Fitting a nanobody to a lipocalin-like surface

How can a binder cover exposed hydrophobic side chains while satisfying the polar groups between them? This is the problem posed by our target, a lipocalin-like domain-containing protein from a Bacteroidales bacterium, whose strands and loops place methionine, isoleucine and phenylalanine beside asparagine, aspartate and open backbone. Every structure and every effect on binding described here comes from a computational prediction of the complex, and none is measured.

Target sequence: MNPFTKLIFLCSILAIMASSCDDEPIETDPAKAILGKWILIEMRGMGTIKIKPNGSYIEYLKDGIMRRYDALDKEMKYTIYYFADSTLNVRIAYFEEDGTELWQKYLFKFSDKNSILTTDMSPWADAMFDVFVEKRIE

Starting nanobody: QVQLVETGGGLVQPGGSLRLSCTASGFTLSNNIVTWYRQAPGKQRELVAVIVTGLGLTNYTDSVRGRFTISRDNTKNMVYLQMNSLKPEDTAVYYCNVQSLGSWGQGTQVTVSS

A model of the two together, with the target as the first chain:
């Protein structure tokens, strides 16, 4: 191990210790930071639409499982997601007839101590609303 | 192949009501974002109401809040716009937009006149 490698390792340890002096560290792995329950609070595109909570939520589970609770119909529906190449990928449809899957790709950003998730599908989709803001509730 | 159909427009007096319907043939609305827009002559297209059909989440432009209600019936593949307490200012062609289709129907005319 050369001196340069030792210096990088020591700086990483000091940076970690300094970042935790007041509070618990903020999770930097997106696959861990996304876990839990979220509500959709805003959509952007052709204008900005604020969304009032109705008891519905989006939940990201371990092992790439995602579910949506529909509070009006009291139904839970499941799908899958993954992270790759700095994108969030969600399966939006599955066709049993031929096994075809449709996936939506998003850029993503966590903010406000990982309590806000902003996703942006505009690089891959031509849609009326292409930016979505979710707020953590668990 | 995929067709958006808006129905339910017509001529009504101020204070009246209409119910607009939106469906898509060959396409399911139940996990989508469905938006009603309107366009009056000489004006730009205006957002009216939106529903996130998989979560039942809704919102409205301020000028219709409390008078219009967007709703869905996923079993019938329908989205509705109930329009109450109609005003002359609501006169427009109303369009249904389904996010994943990226296209518009031909619209349905609503005319509010005494």
């Amino acid at each position: 191990m050369n001196p340069f490698t030792k210096l990088i390792f020591l700086c990483s340890i000091l940076a970690i210790m300094a970042s935790s002096c007041d509070d618990e560290p903020i999770e930097t792995d997106p696959a861990k930071a996304i876990l839990g329950k979220w509500i959709l609070i805003e959509m952007r595109g052709m204008g900005t639409i604020k969304i009032k909570p109705n008891g519905s939520y989006i939940e990201y589970l371990k092992d790439g499982i995602m579910r949506r609770y529909d509070a009006l119909d009291k139904e839970m529906k499941y799908t899958i997601y993954y992270f790759a190449d700095s994108t969030l990928n969600v399966r939006i449809a599955y066709f049993e007839e031929d096994g075809t899957e449709l996936w939506q790709k998003y850029l993503f950003k966590f903010s406000d101590k990982n309590s806000i998730l902003t996703t942006d599908m505009s690089p891959w989709a031509d849609a009326m609303f292409d930016v979505f803001v979710e707020k953590r509730i668990e | 192949q995929v067709q958006l159909v808006e129905t339910g427009g017509g001529l009504v007096q101020p204070g009246g009501s209409l119910r607009l319907s939106c469906t898509a043939s060959g396409f399911t609305l139940s996990n989508n974002i469905v938006t009603w827009y309107r366009q009056a002559p000489g004006k730009q297209r205006e957002l009216v109401a939106v529903i996130v059909t998989g979560l039942g989440l809704t919102n409205y432009t301020d000028s219709v809040r409390g008078r219009f209600t967007i709703s869905r019936d996923n079993t019938k593949n329908m989205v509705y716009l109930q329009m109450n307490s109609l005003k002359p200012e609501d006169t427009a062609v109303y369009y249904c937009n389904v996010q994943s289709l990226g296209s518009w129907g031909q619209g349905t005319q609503v005319t509010v006149s005494s």

Residues are numbered sequentially along each chain, without an antibody numbering scheme. Each variant is made from the running best, initially the starting nanobody, and compared with it. All mutations are in the binder.

Variant 1. Gly56Arg/Leu57Ile/Gln99Leu alters two loops. In CDR2, the Gly56 backbone hydrogen-bonds to target Asn54, and Leu57 rests on target Leu40, Ile51 and Asn54. In CDR3, Gln99 lies against target Ala127 and Phe129, bonding to the latter's backbone. The combination is predicted to be very harmful. No reliable pose emerges, and no single mutation can be blamed.

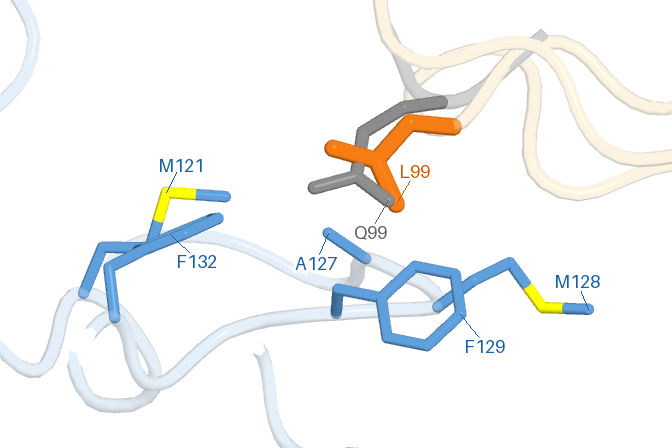
Gln99Leu laid onto the earlier design's pose, with the old side chain gray, the new one orange and target residues, including Ala127, Met128 and Phe129, blue. Each close-up shows one of several predicted models, with close polar atoms joined by dashes; a bond that most other predictions lack is treated as absent in the text.

Variant 2. Val50Met/Gly56Leu/Leu57Thr changes the same CDR2 pair along with Val50, which touches target Met43. The predicted effect is strongly negative. The nanobody has no dependable placement, so the three contributions cannot be separated.

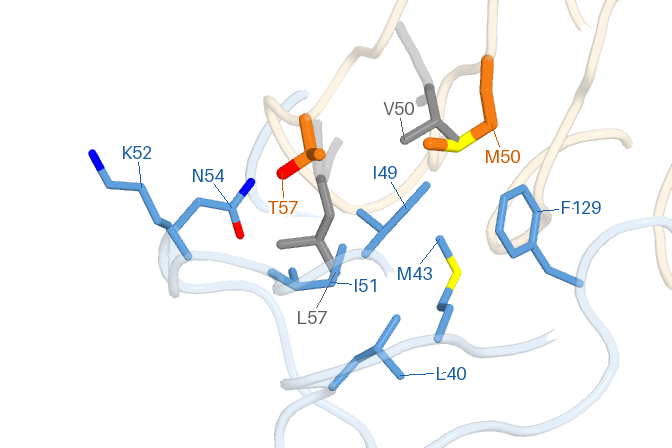
Leu57Thr and Val50Met, with target Leu40, Met43, Ile51 and Asn54.

Variant 3. Ile33Leu swaps isomers at a CDR1 position nestled against target Met43, Phe129 and Phe132. It is predicted to diminish binding. Leucine keeps those partners, but binder Val52 no longer packs against target Met43, nor binder Gln99 against target Phe129. Moving the branch point probably disturbs the neighbors' fit.

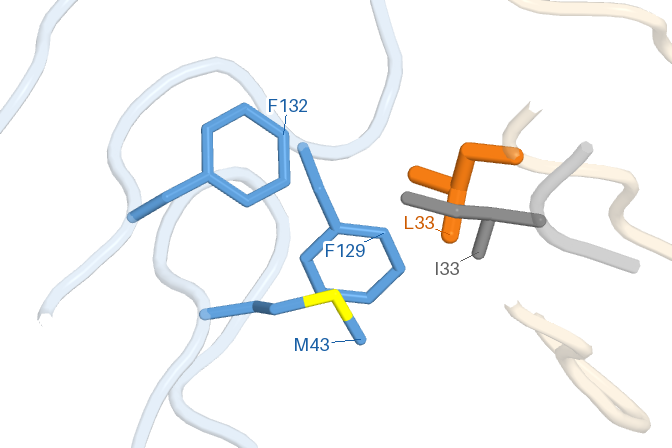
Ile33Leu, with target Met43, Phe129 and Phe132.

Variant 4. Gly56Leu, now alone, adds a side chain where the binder backbone bonds to target Asn54. It is predicted to be severely damaging. With no trustworthy pose, we can only infer that a bulky hydrocarbon suits this largely polar spot poorly.

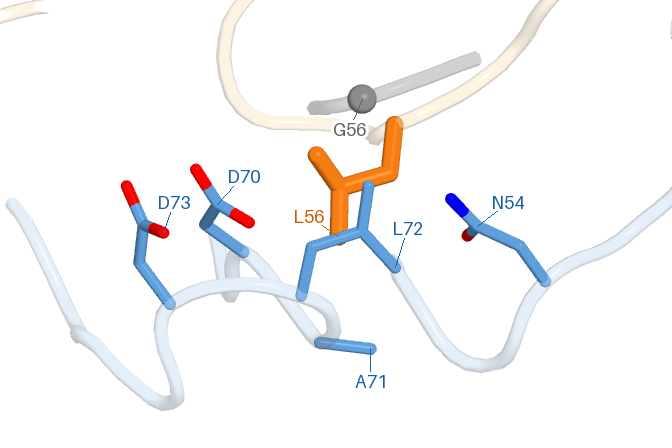
Gly56Leu laid onto the earlier design's pose, with target Asn54, Asp70, Leu72 and Asp73.

Variant 5. Gly56Asn/Leu57Pro/Gln99Asp replaces the residues that meet target Asn54, Leu40 and Ile51 from CDR2, and Ala127 and Phe129 from CDR3. It is expected to reduce affinity sharply. The resulting pose is uncertain. Proline restricts the backbone and aspartate brings charge toward a hydrophobic patch, but neither is isolated as the cause.

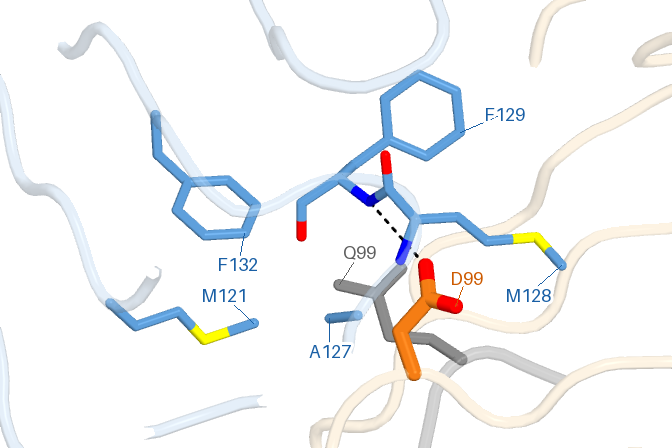
Gln99Asp, with target Ala127, Met128 and Phe129.

Variant 6. Asn59Tyr replaces a CDR2 residue that touches target Ile49 and hydrogen-bonds to the backbone of target Lys50. It is predicted to be helpful and becomes the running best. Tyrosine gives up the hydrogen bond but stays on Ile49, while binder Thr35 and Val50 gain contact with target Met128 and Phe129, respectively. Broader hydrophobic packing plausibly outweighs the lost bond.

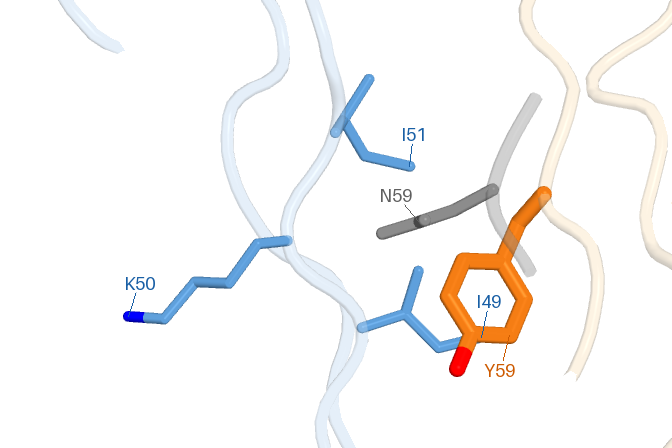
Asn59Tyr, with target Ile49, Lys50 and Ile51.

Variant 7. Ser100Gly removes a CDR3 side chain at a position that only grazes target Ile92. The predicted effect is negative. Glycine brushes target Ile92, Gln104 and Met121, and the binder's Gly56 backbone gains a bond to target Asp70. These contacts do not explain the decline, though added loop flexibility might.

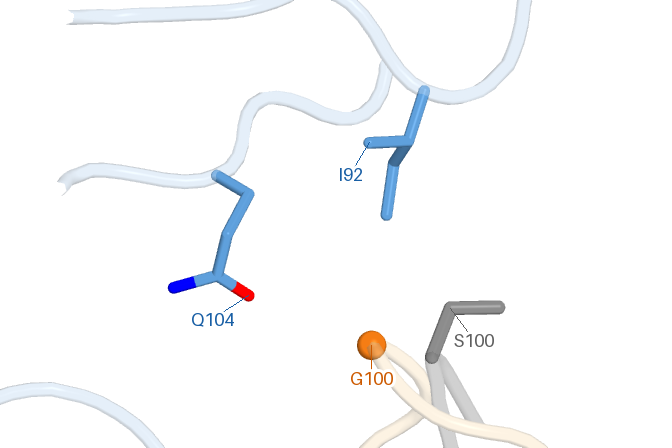
Ser100Gly, with target Ile92 and Gln104.

Variant 8. Leu55Ile reshapes a CDR2 residue that lies against target Ser56, Tyr57, Ile58 and Arg68, with its backbone bonded to target Asn54 and Ser56. The change is predicted to diminish binding greatly. No clear docking arrangement remains. Branching next to the backbone may spoil both the side chain's reach and the hydrogen-bond geometry.

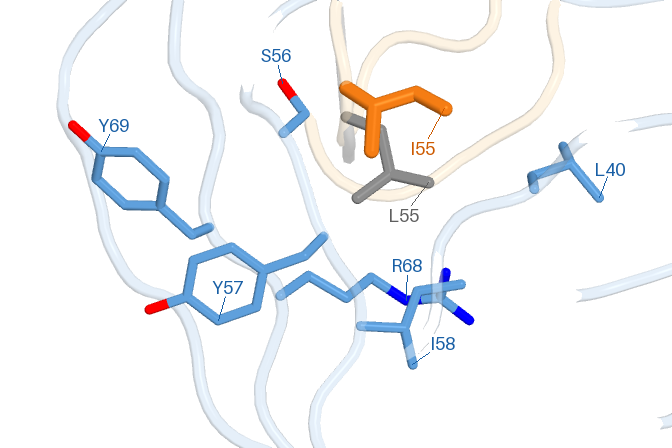
Leu55Ile, with target Ser56, Tyr57, Ile58 and Arg68.

Variant 9. Ser100Gln lengthens the residue that skims target Ile92. It is predicted to be harmful. Glutamine does settle against Ile92, and binder Leu55 picks up target Leu40, so the contacts offer no explanation. Touching more of the target need not improve a design.

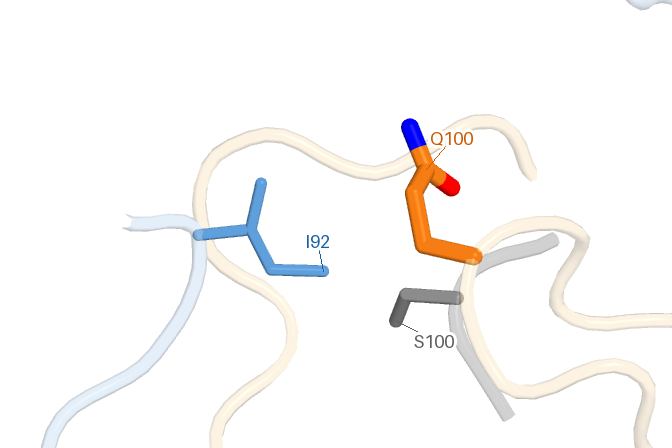
Ser100Gln, with target Ile92.

Variant 10. Ser30Asp puts a negative charge at a CDR1 position in faint contact with target Lys77. It is predicted to be harmless but of no clear benefit, and is not kept. Aspartate forms a salt bridge with Lys77, while binder Arg72 loses its bridges to target Asp70 and Asp73 and sits near the like-charged Lys77. Gain and loss apparently cancel.

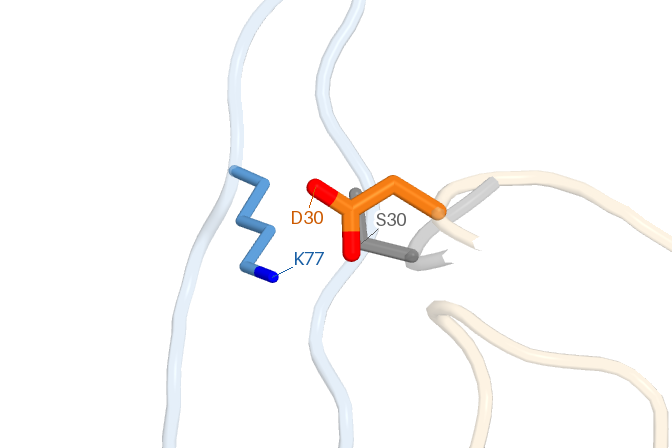
Ser30Asp, with target Lys77.

Variant 11. Leu55Thr puts a shorter, polar residue in place of the leucine lying across target Ser56, Tyr57, Ile58 and Arg68. It is predicted to be highly damaging, and no credible pose is found. Threonine, like isoleucine, branches at the beta carbon, which suggests that leucine's shape matters here beyond its hydrophobicity.

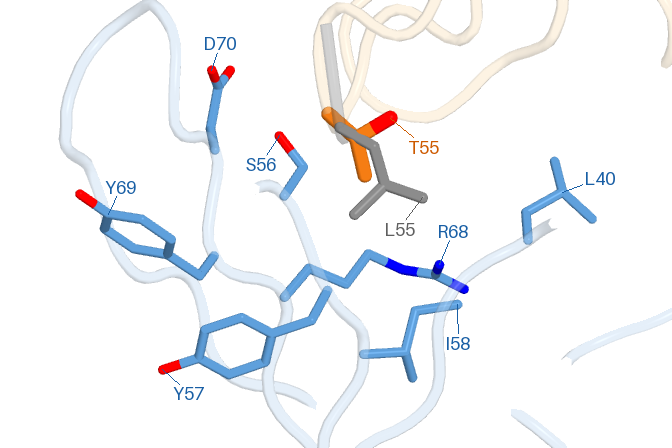
Leu55Thr, with target Ser56, Tyr57, Ile58 and Arg68.

Variant 12. Leu57Phe introduces a ring where leucine meets target Leu40, Ile51 and Asn54. It is expected to reduce affinity substantially. The ring lies on target Ile49 and Ile51 instead. Binder Leu55 trades target Arg68 for Leu40, and binder Phe27 and Leu47 lose target Leu102 and Ile49, respectively. The ring seems to miss leucine's niche and unsettle the wider interface.

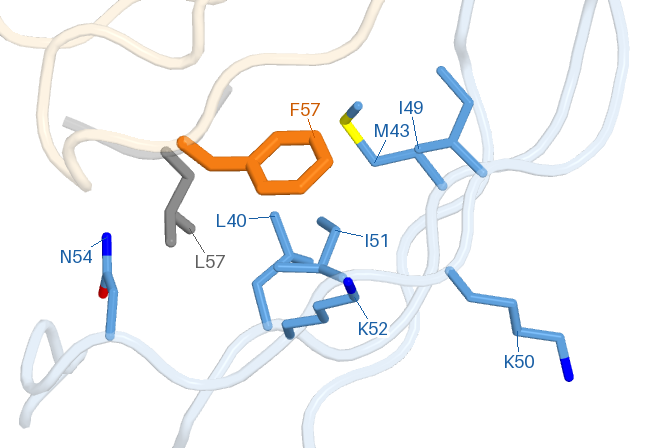
Leu57Phe, with target Leu40, Ile49, Ile51 and Asn54.

Variant 13. Phe27Leu/Leu57Trp/Tyr59Trp changes CDR1's contact with target Ala93, Phe95 and Leu102, the leucine on target Leu40, Ile51 and Asn54, and the tyrosine on target Ile49. The set is predicted to diminish binding. Trp57 keeps leucine's partners, adds target Ile39 and Ser56, and hydrogen-bonds to target Asn54 and the Lys52 backbone. Trp59 stays on Ile49, while Leu27 retains only Phe95. Lost CDR1 packing could be responsible, but so could either tryptophan's bulk.

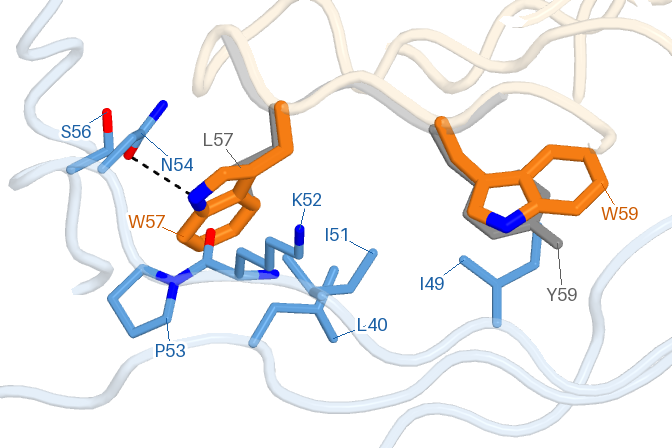
Leu57Trp and Tyr59Trp, with target Leu40, Ile49, Ile51, Lys52 and Asn54.

Variant 14. Gln99Asn shortens the amide side chain that touches target Met121, Ala127 and Phe129 and bonds to the Phe129 backbone. It is predicted to boost binding and joins Tyr59 in the running best. Asparagine stays against Phe129 and hydrogen-bonds to the backbone of both target Met128 and Phe129. The shorter amide probably matches this loop better, enough to offset lost packing with Met121 and Ala127, and between binder Phe27 and target Ala93 and Leu102.

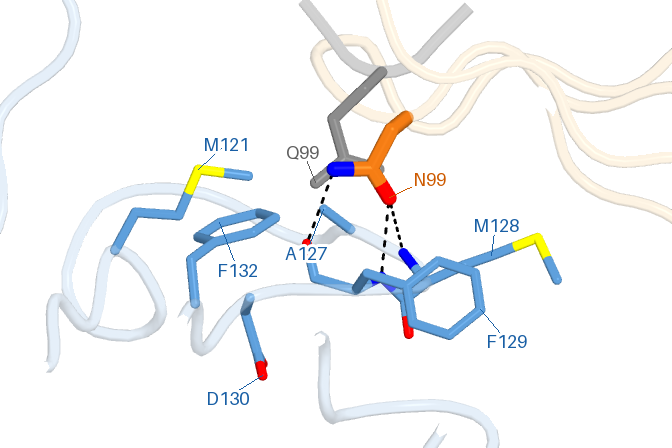
Gln99Asn, with target Met121, Ala127, Met128 and Phe129.

Variant 15. Asn32Glu/Gly54Ser/Gly56Thr alters a CDR1 residue with no steady partner, a glycine just within reach of target Asp70, and the glycine bonded to target Asn54. The combination is predicted to be advantageous, and all three mutations enter the running best. Glu32 still lacks a stable contact, and Ser54 only brushes target Arg68 and Asp70. Thr56 keeps the Asn54 bond, hydrogen-bonds to Asp70 through both backbone and side chain, and leans on target Leu72. It is the likeliest contributor, although no variant isolates it.

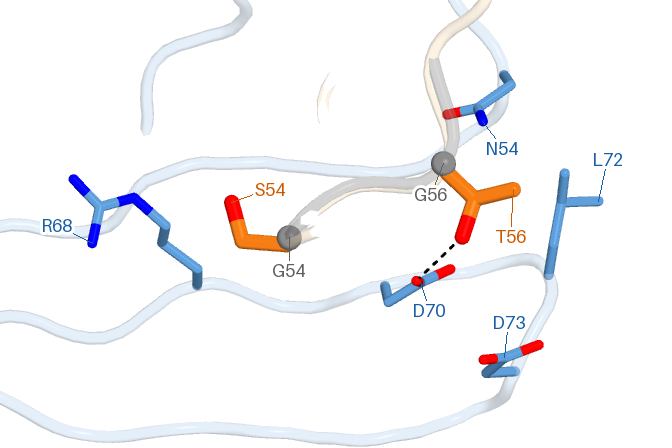
Gly56Thr and Gly54Ser, with target Asn54, Arg68, Asp70 and Leu72.

Variant 16. Thr56Ser removes a methyl group from the residue engaging target Asn54, Asp70 and Leu72. It is predicted to be tolerated, with essentially no change, so threonine stays. Serine loses the backbone bond to Asp70 but preserves the side-chain bond and the other contacts. The methyl appears dispensable, and the shared hydroxyl may be what matters.

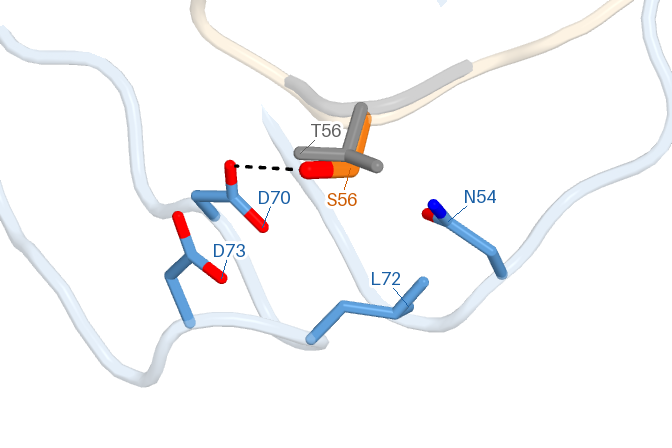
Thr56Ser, with target Asn54, Asp70 and Leu72.

The best design overall is variant 15, which carries Asn32Glu/Gly54Ser/Gly56Thr/Asn59Tyr/Gln99Asn. It is predicted to bind far better than the starting nanobody, and its interface is modelled with confidence.

Final sequence: QVQLVETGGGLVQPGGSLRLSCTASGFTLSNEIVTWYRQAPGKQRELVAVIVTSLTLTYYTDSVRGRFTISRDNTKNMVYLQMNSLKPEDTAVYYCNVNSLGSWGQGTQVTVSS

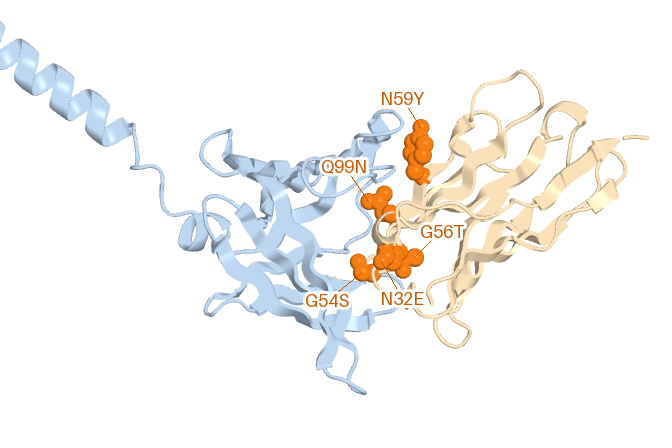
The whole final complex, with the target pale blue, the binder pale orange and the side chains that differ from the start as orange spheres.

What does this target want from a binder? The predictions favor closely fitted hydrophobic packing. Binder Ile33 and Val52 cover target Met43, with Ile33 also reaching Phe132, and binder Val50 spans target Ile49 and Phe129. Binder Thr35, Tyr37, Asn97 and Trp104 surround target Met128. In CDR2, the preferred residues are leucine at 55 against target Ile58 and Arg68, leucine at 57 against target Leu40 and Ile51, and tyrosine at 59 over target Ile49.

For the polar groups, the predictions favor short hydrogen-bonding side chains: asparagine at binder position 99 for the backbone of target Met128 and Phe129, and threonine or serine at 56 for target Asp70, at least alongside binder Glu32 and Ser54. They show no net gain from a salt bridge that comes at the cost of others. The binder changes they advise against are leucine at 33 or 56, beta-branched residues at 55, phenylalanine at 57, and glycine or glutamine in place of Ser100.